Substitutions in a minibinder against TcpC

The binder covers a surface of the conjugative transposon protein TcpC, from Bacillota, made up of an exposed beta strand and the loops beside it. All structures and binding outcomes here come from computation, with nothing measured.

Target sequence: MQNPTLAPAVEKSDYEPKTPETDASVDADTVNDATAFLETFFKLYPTATEKELAYYVSGNVLEPIGRDYLYSELVNPVFTKDGDNVKVKVAVKFLDNQTKATQVSQYELVLHKDSNWKIVG

Starting 68-residue binder: GPLLPGNRPWIDRERKLLYFDYEVSGRQKSLIYLPYDPNGSLAAQERRARAEFEERARADLARAARQQ

Here is the predicted structure of the unmutated complex.
Amino acid sequence: MQNPTLAPAVEKSDYEPKTPETDASVDADTVNDATAFLETFFKLYPTATEKELAYYVSGNVLEPIGRDYLYSELVNPVFTKDGDNVKVKVAVKFLDNQTKATQVSQYELVLHKDSNWKIVG
Amino acid sequence: GPLLPGNRPWIDRERKLLYFDYEVSGRQKSLIYLPYDPNGSLAAQERRARAEFEERARADLARAARQQ
């Protein structure tokens, strides 16, 4: 008999952003540009070294994780204005090459663009 | 925050999946789902998977605690 101490705390919809609207004050070009940046980042992130992360991340906001994951996709990135920055809520789907498990991880990040995008929070 | 994934994996016998969830911080929340071998011991597979994912959760929590 299965007797979970917790009901599944996470349904698919609980960890994926609901189809919420991107903040209208974040223009489409910025959304597209930031999305492309996040795709590039999350393809690298599972195996990225500290030196590689420094191109994408300010300080120690995110540290190396050293996981044999294959990036699959971003799910429903939602952007809102955060002063001169852009906040994003997004679920990232990975395949774990070791276990063959699917991992879907939610992130809330703050992005900033000078000449290039960086994750700053 | 908690060092462990959710208390017990949720078992979907119809789809032959084990589910685990854990939260690293208010900024990261993860769901893991994994096919299991219906011909093997479910209890042994659950125990092994739990140990693996609890170790990952601890590593992720330790990493998050160092973020500043």
């Amino acid at each position: 008999m299965q007797n979970p101490t917790l009901a599944p705390a996470v349904e698919k919809s609980d960890y994926e952003p609901k189809t919420p609207e991107t903040d209208a004050s974040v223009d489409a070009d910025t959304v597209n540009d930031a999305t492309a940046f996040l795709e590039t980042f999350f393809k690298l992130y599972p195996t990225a070294t500290e030196k590689e992360l420094a191109y994408y991340v300010s300080g120690n906001v995110l540290e190396p994780i050293g996981r044999d994951y294959l990036y699959s996709e971003l799910v429903n990135p939602v952007f809102t204005k955060d002063g001169d920055n852009v906040k994003v809520k997004v679920a990232v789907k990975f395949l774990d090459n070791q276990t063959k498990a699917t991992q879907v991880s939610q992130y809330e990040l703050v992005l900033h663009k000078d000449s290039n995008w960086k994750i700053v929070g | 925050g908690p060092l462990l994934p959710g208390n017990r994996p949720w078992i979907d016998r119809e789809r032959k999946l084990l589910y685990f969830d854990y939260e690293v911080s208010g900024r990261q929340k993860s769901l893991i789902y994994l096919p299991y071998d219906p011909n093997g011991s479910l209890a042994a597979q659950e125990r092994r998977a739990r140990a693996e994912f609890e170790e990952r959760a601890r590593a992720d929590l330790a990493r998050a605690a160092r973020q500043q």

Each trial alters the parent sequence, meaning the best binder so far. Substitutions are always in the binder, and target residues are identified as such.

Does R27K weaken the binder's hold on the target?

Prediction: No, the modelled hold becomes far firmer. In a binder loop, Arg27 makes a backbone hydrogen bond with target Glu108; Lys27 instead rests against that residue, and the pose shifts. Both side chains are positive, and the contacts do not explain so large a gain. This variant becomes the parent sequence.

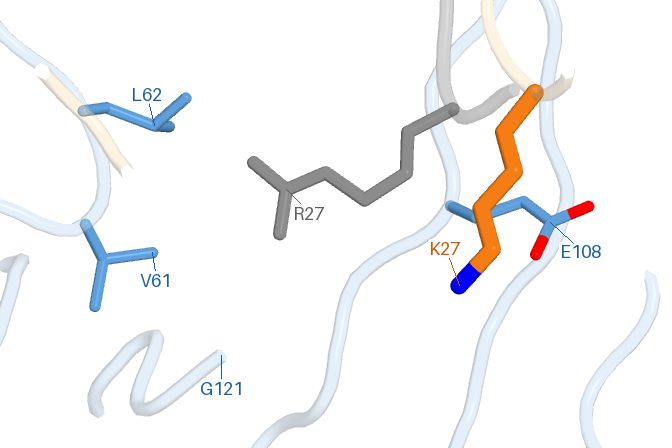
R27K, with the old side chain gray, the new one orange, and target Val61, Leu62, Glu108 and Gly121 blue. These views use one predicted model apiece and draw its polar contacts as dashes; the text follows the consensus of the predictions, so the two can differ.

Does Q28E/E52I improve binding, or is it a liability?

Prediction: It greatly improves computed binding. On the binder's third strand, Gln28 only grazes target Gln106 and Tyr107, whereas Glu28 lies against Tyr107. In the helix, Ile52 packs against target Thr99, which Glu52 hardly reaches, plausibly because isoleucine suits threonine's methyl group. The pose shifts, and Lys27 gains the backbone bond with target Glu108. Neither substitution can be credited alone, and both are carried forward.

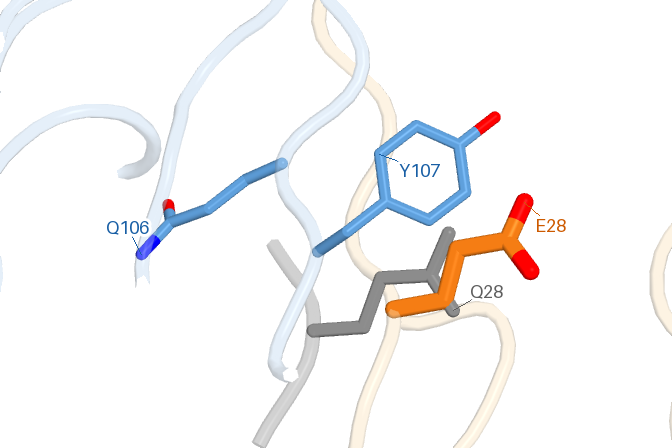
Q28E beside target Gln106 and Tyr107.

Consider R8L/R63Y/Q68T. Does it raise, lower, or preserve binding?

Prediction: It sharply lowers expected binding. In the parent sequence, Arg63 lies along target Glu63 and Ile65, Gln68 meets target Asn60 and Val61, and Arg8 has no stable contact. The variant cannot be placed reliably. A rigid ring may fit poorly where flexible arginine lies, but the cause is not isolated. The parent sequence stays.

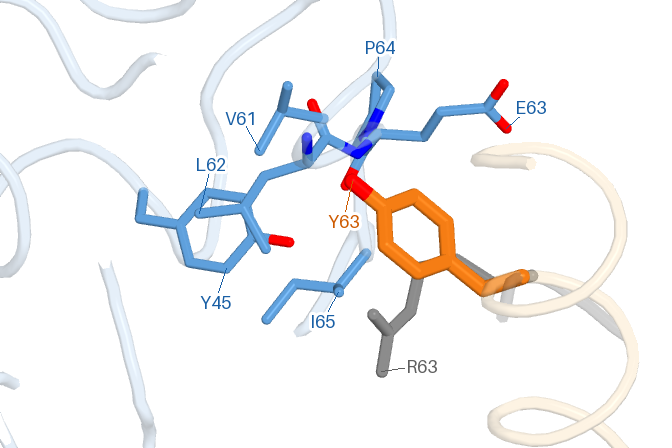
R63Y, overlaid on the parent's pose, near target Glu63, Pro64 and Ile65.

Does K27R/E28Q/L34F reduce how well the binder holds on?

Prediction: Yes, the modelled hold is much reduced. Arg27 keeps the backbone bond with target Glu108 but not the packing, and Gln28 loses target Tyr107. Phe34 touches target Ala101, as Leu34 does. The pose shifts, and binder Tyr33 parts from target Val104. None of the three is kept.

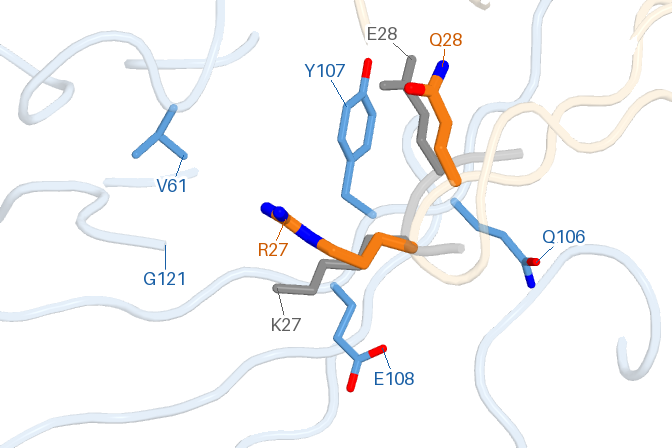
K27R/E28Q near target Gln106, Tyr107 and Glu108.

Is K27R alone an improvement or a liability?

Prediction: Neither; computed binding is about the same. Arg27 retains both the backbone bond and the packing with target Glu108, and adds a hydrogen bond to target Val61's backbone. The preceding loss therefore probably involves E28Q or L34F, and lysine's earlier advantage seems to depend on the surrounding sequence. Lys27 stays.

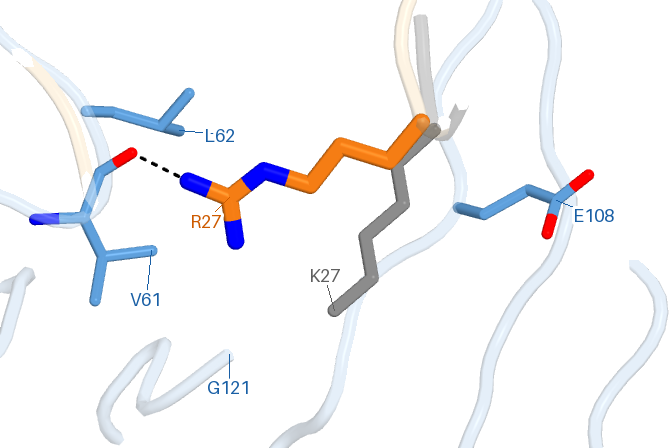
K27R near target Val61, Leu62 and Glu108.

Consider Y19F/L34P. Does binding rise, fall, or hold steady?

Prediction: Expected binding falls steeply. Phe19 loses Tyr19's contact with target Val10, and Pro34 only brushes target Ala101, against which Leu34 packs. The pose shifts. Proline may distort the third strand, though the missing tyrosine hydroxyl could also matter. Both are dropped.

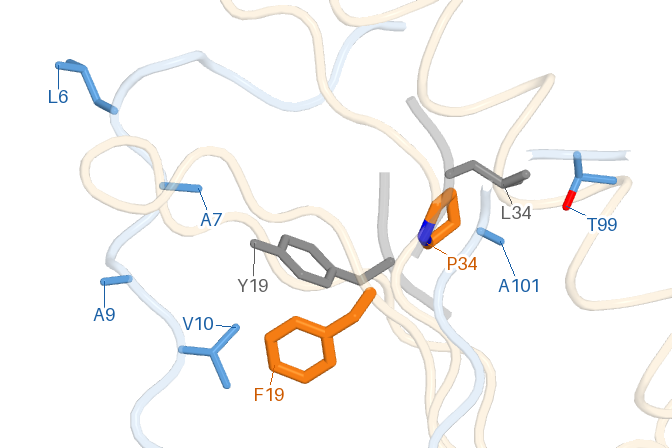
Y19F/L34P with target Val10, Thr99 and Ala101.

Does K27R/E28A/E46N loosen the binder's hold?

Prediction: Yes, the modelled hold is far looser. In a shifted pose, Arg27 lacks the backbone bond with target Glu108, and Ala28 loses target Tyr107. Position 46 has no lasting contact either way. Since K27R alone is neutral, removing Glu28 is the likeliest cause. The parent sequence stands.

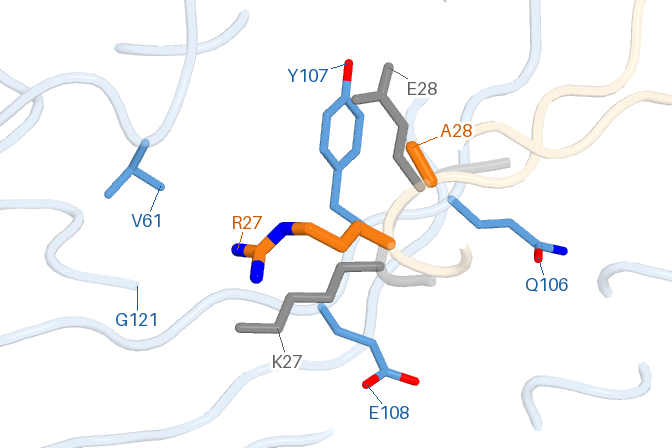
K27R/E28A near target Gln106, Tyr107 and Glu108.

Does D21L/K29N help binding, or is it a liability?

Prediction: It is a liability for computed binding. Leu21 cannot make Asp21's hydrogen bond to target Ser13. Asn29 keeps the backbone bond with target Gln106 but loses lysine's packing there, perhaps because it is shorter. The pose also moves, and neither substitution is retained.

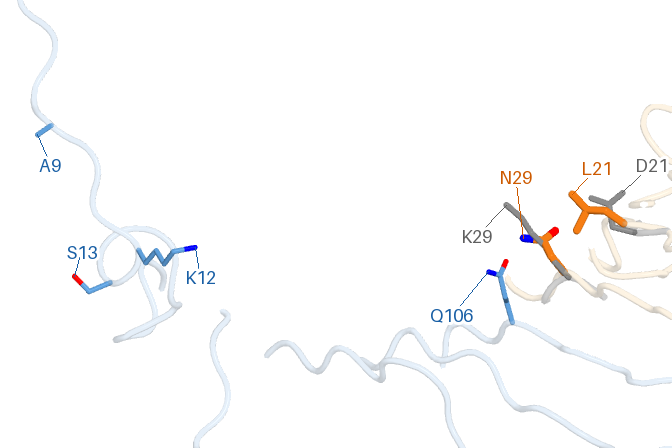
D21L/K29N with target Lys12, Ser13 and Gln106.

Consider W10Y. Does it raise, lower, or preserve binding?

Prediction: It roughly preserves expected binding. On the first strand, Trp10 rests on target Asn3, while the smaller Tyr10 skims target Pro4 and Thr5. This contact with the target's N-terminal end appears to contribute little. Trp10 stays.

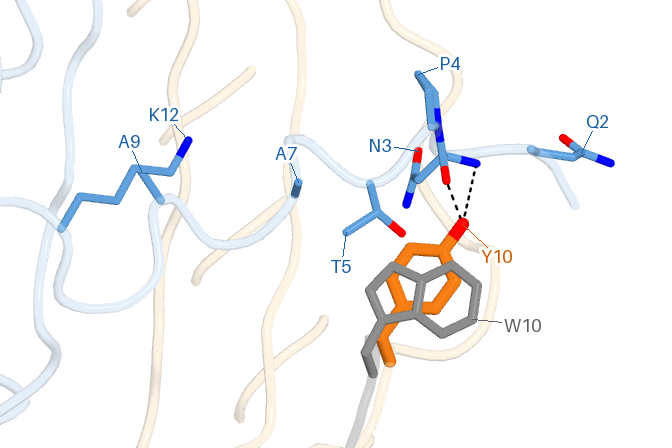
W10Y near target Asn3, Pro4 and Thr5.

Does Y19F/E46H/D60E weaken the hold on the target?

Prediction: Yes, the modelled hold is far weaker. In the parent sequence, Tyr19 touches target Val10, Asp60 forms a salt bridge with target Arg67, and Glu46 has no regular target partner. The variant has no dependable placement, so its contacts cannot single out a cause. It is set aside.

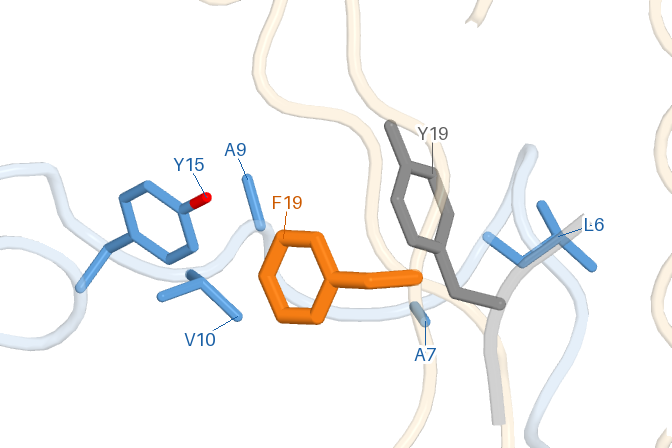
Y19F near target Ala9, Val10 and Tyr15.

Does D60E by itself improve binding, or is it a liability?

Prediction: It is a severe liability for computed binding, and Asp60 stays. Glutamate keeps the charge that pairs with target Arg67, yet no convincing complex emerges. The salt bridge from the helix may depend on aspartate's shorter reach. This substitution alone could account for the preceding trial's loss.

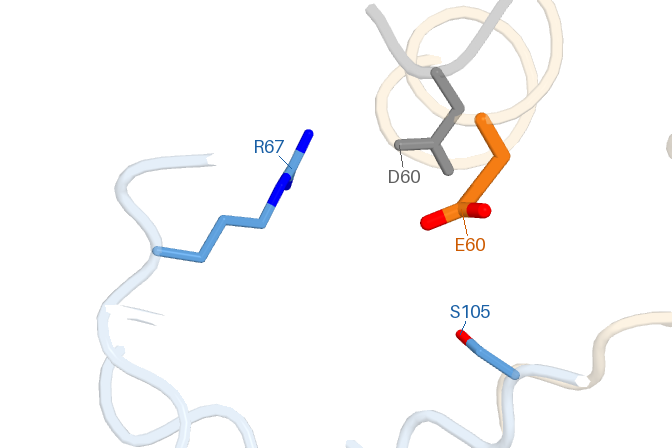
D60E with target Arg67 and Ser105.

Consider W10H/I32N/R63Y. Is binding raised, lowered, or preserved?

Prediction: Expected binding is greatly lowered. The parent's Trp10 meets target Asn3, Ile32 lightly touches target Ala101 through Gln103, and Arg63 lies on target Glu63 and Ile65. The new contacts are uncertain. Both variants carrying R63Y lack a reliable pose, which casts suspicion on it without isolating it. Nothing is carried forward.

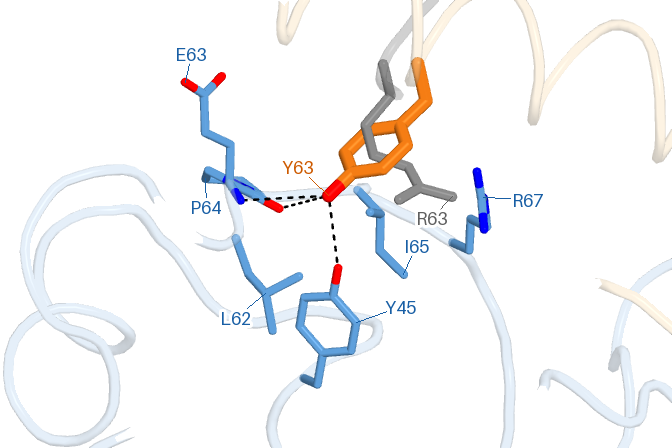
R63Y near target Glu63, Ile65 and Arg67.

Does D21E reduce the binder's hold?

Prediction: No, the modelled hold is essentially unaffected. On the second strand, Glu21 gives up Asp21's hydrogen bond to target Ser13 as the pose shifts. That bond seems dispensable, so the D21L/K29N loss may reflect leucine's nonpolar character or the change at position 29. Asp21 remains.

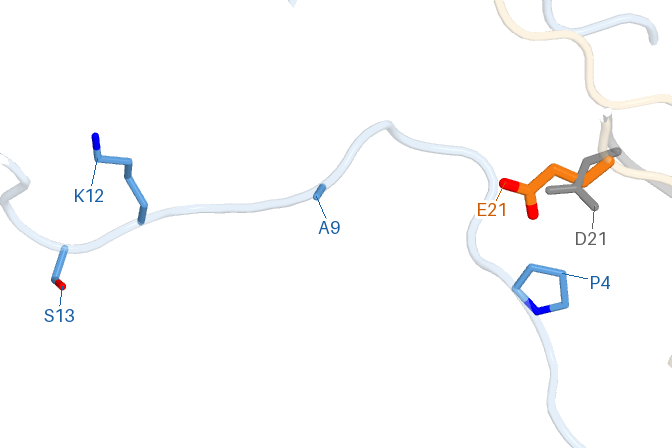
D21E near target Lys12 and Ser13.

Is W10F a benefit to binding or a liability?

Prediction: Neither; it is about neutral in the model. Phe10 makes only glancing contact with target Asn3, where Trp10 packs. All three aromatic side chains tried alone here fare similarly, suggesting that the large indole ring is unnecessary. The parent sequence is unchanged.

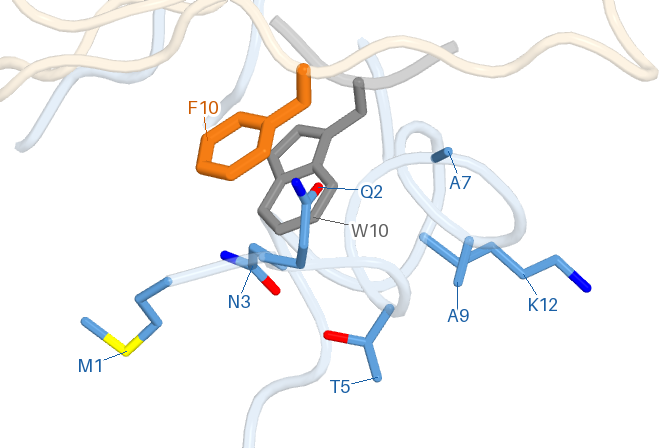
W10F near target Gln2, Asn3 and Thr5.

Consider P9E/K27R/I32Y. Does it raise, lower, or preserve binding?

Prediction: It raises expected binding. Where Ile32 scarcely meets the target, Tyr32 packs against target Ala101 and Gln103 and hydrogen-bonds to target Asp96 and Thr99. In the shifted pose, Arg27 bonds to the backbones of target Val61 and Glu108, while position 9 still has no stable contact. Tyrosine's ring and hydroxyl offer the likeliest explanation, although I32Y is not tested alone. All three enter the parent sequence.

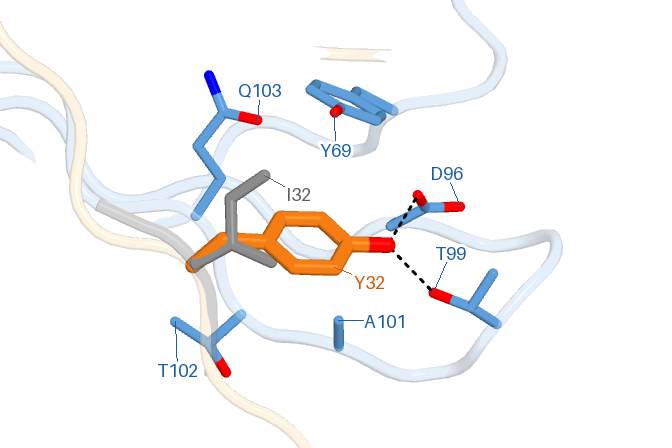
I32Y among target Asp96, Thr99, Ala101 and Gln103.

Does E9K/L34R/R56P loosen the hold on the target?

Prediction: Yes, the modelled hold is greatly reduced, leaving no trustworthy pose. The parent's Leu34 covers target Ala101, Arg56 contacts target Arg67 and forms a salt bridge with target Asp96, and Glu9 has no steady target partner. Proline removes the charge at 56 and may disturb the helix, while arginine may suit the nonpolar contact at 34 poorly. None is kept.

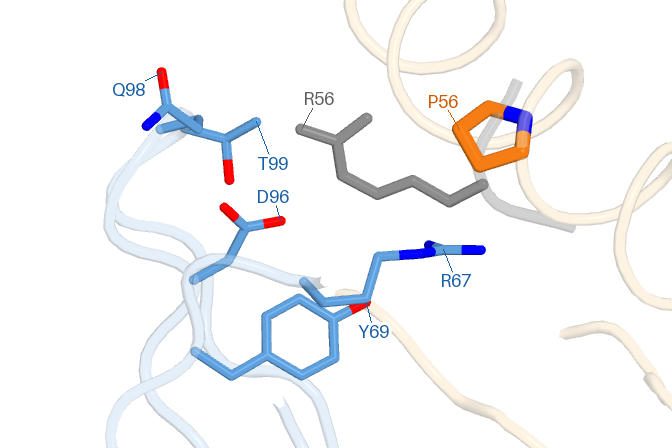
R56P near target Arg67, Tyr69 and Asp96.

Does K29P improve binding, or is it a liability?

Prediction: It is a major liability for computed binding. Lys29 lies against target Tyr15 and Gln106 and pairs with the latter's backbone. Proline lacks an amide hydrogen, so it probably breaks the strand pairing, and the variant cannot be positioned with confidence. Lys29 stays.

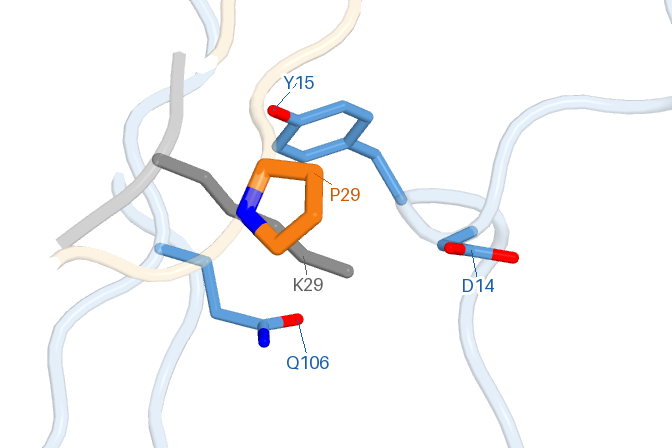
K29P, overlaid on the parent's pose, near target Asp14, Tyr15 and Gln106.

The best design overall carries P9E/Q28E/I32Y/E52I, with position 27 back at arginine. It is predicted to bind far better than the start, through a confidently modelled interface.

Its sequence: GPLLPGNREWIDRERKLLYFDYEVSGREKSLYYLPYDPNGSLAAQERRARAIFEERARADLARAARQQ

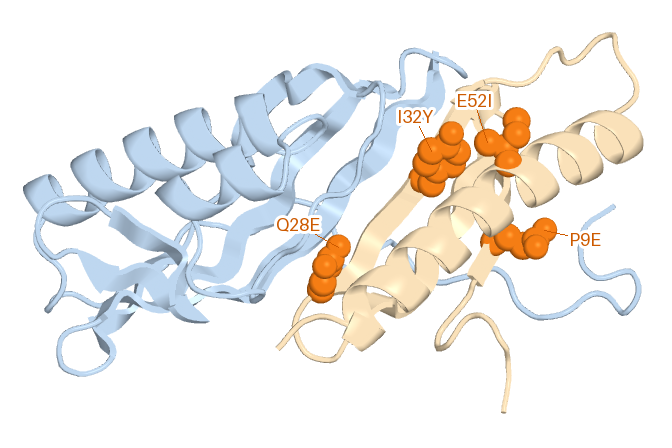
The final complex, with the target pale blue, the binder pale orange, and side chains that differ from the start as orange spheres.

The predictions favor a binder that pairs backbone to backbone with TcpC's exposed strand, through binder positions 27, 29, 31 and 33 opposite target Glu108, Gln106, Val104 and Thr102. Along this stretch they favor lysine or arginine at 27 and, on evidence from combined substitutions, glutamate at 28, lysine at 29, tyrosine at 32 and leucine at 34.

On the helix, they favor the short acid Asp60 facing target Arg67. The best design also sets nonpolar Ile52 against target Thr99, Arg56 against target Asp96, and Arg63 along target Glu63 and Ile65. Position 10 tolerates tyrosine or phenylalanine, and position 21 either acid. The predictions argue most clearly against proline at 29 and glutamate at 60, and more tentatively against proline at 34 or 56, tyrosine at 63, and replacing Glu28.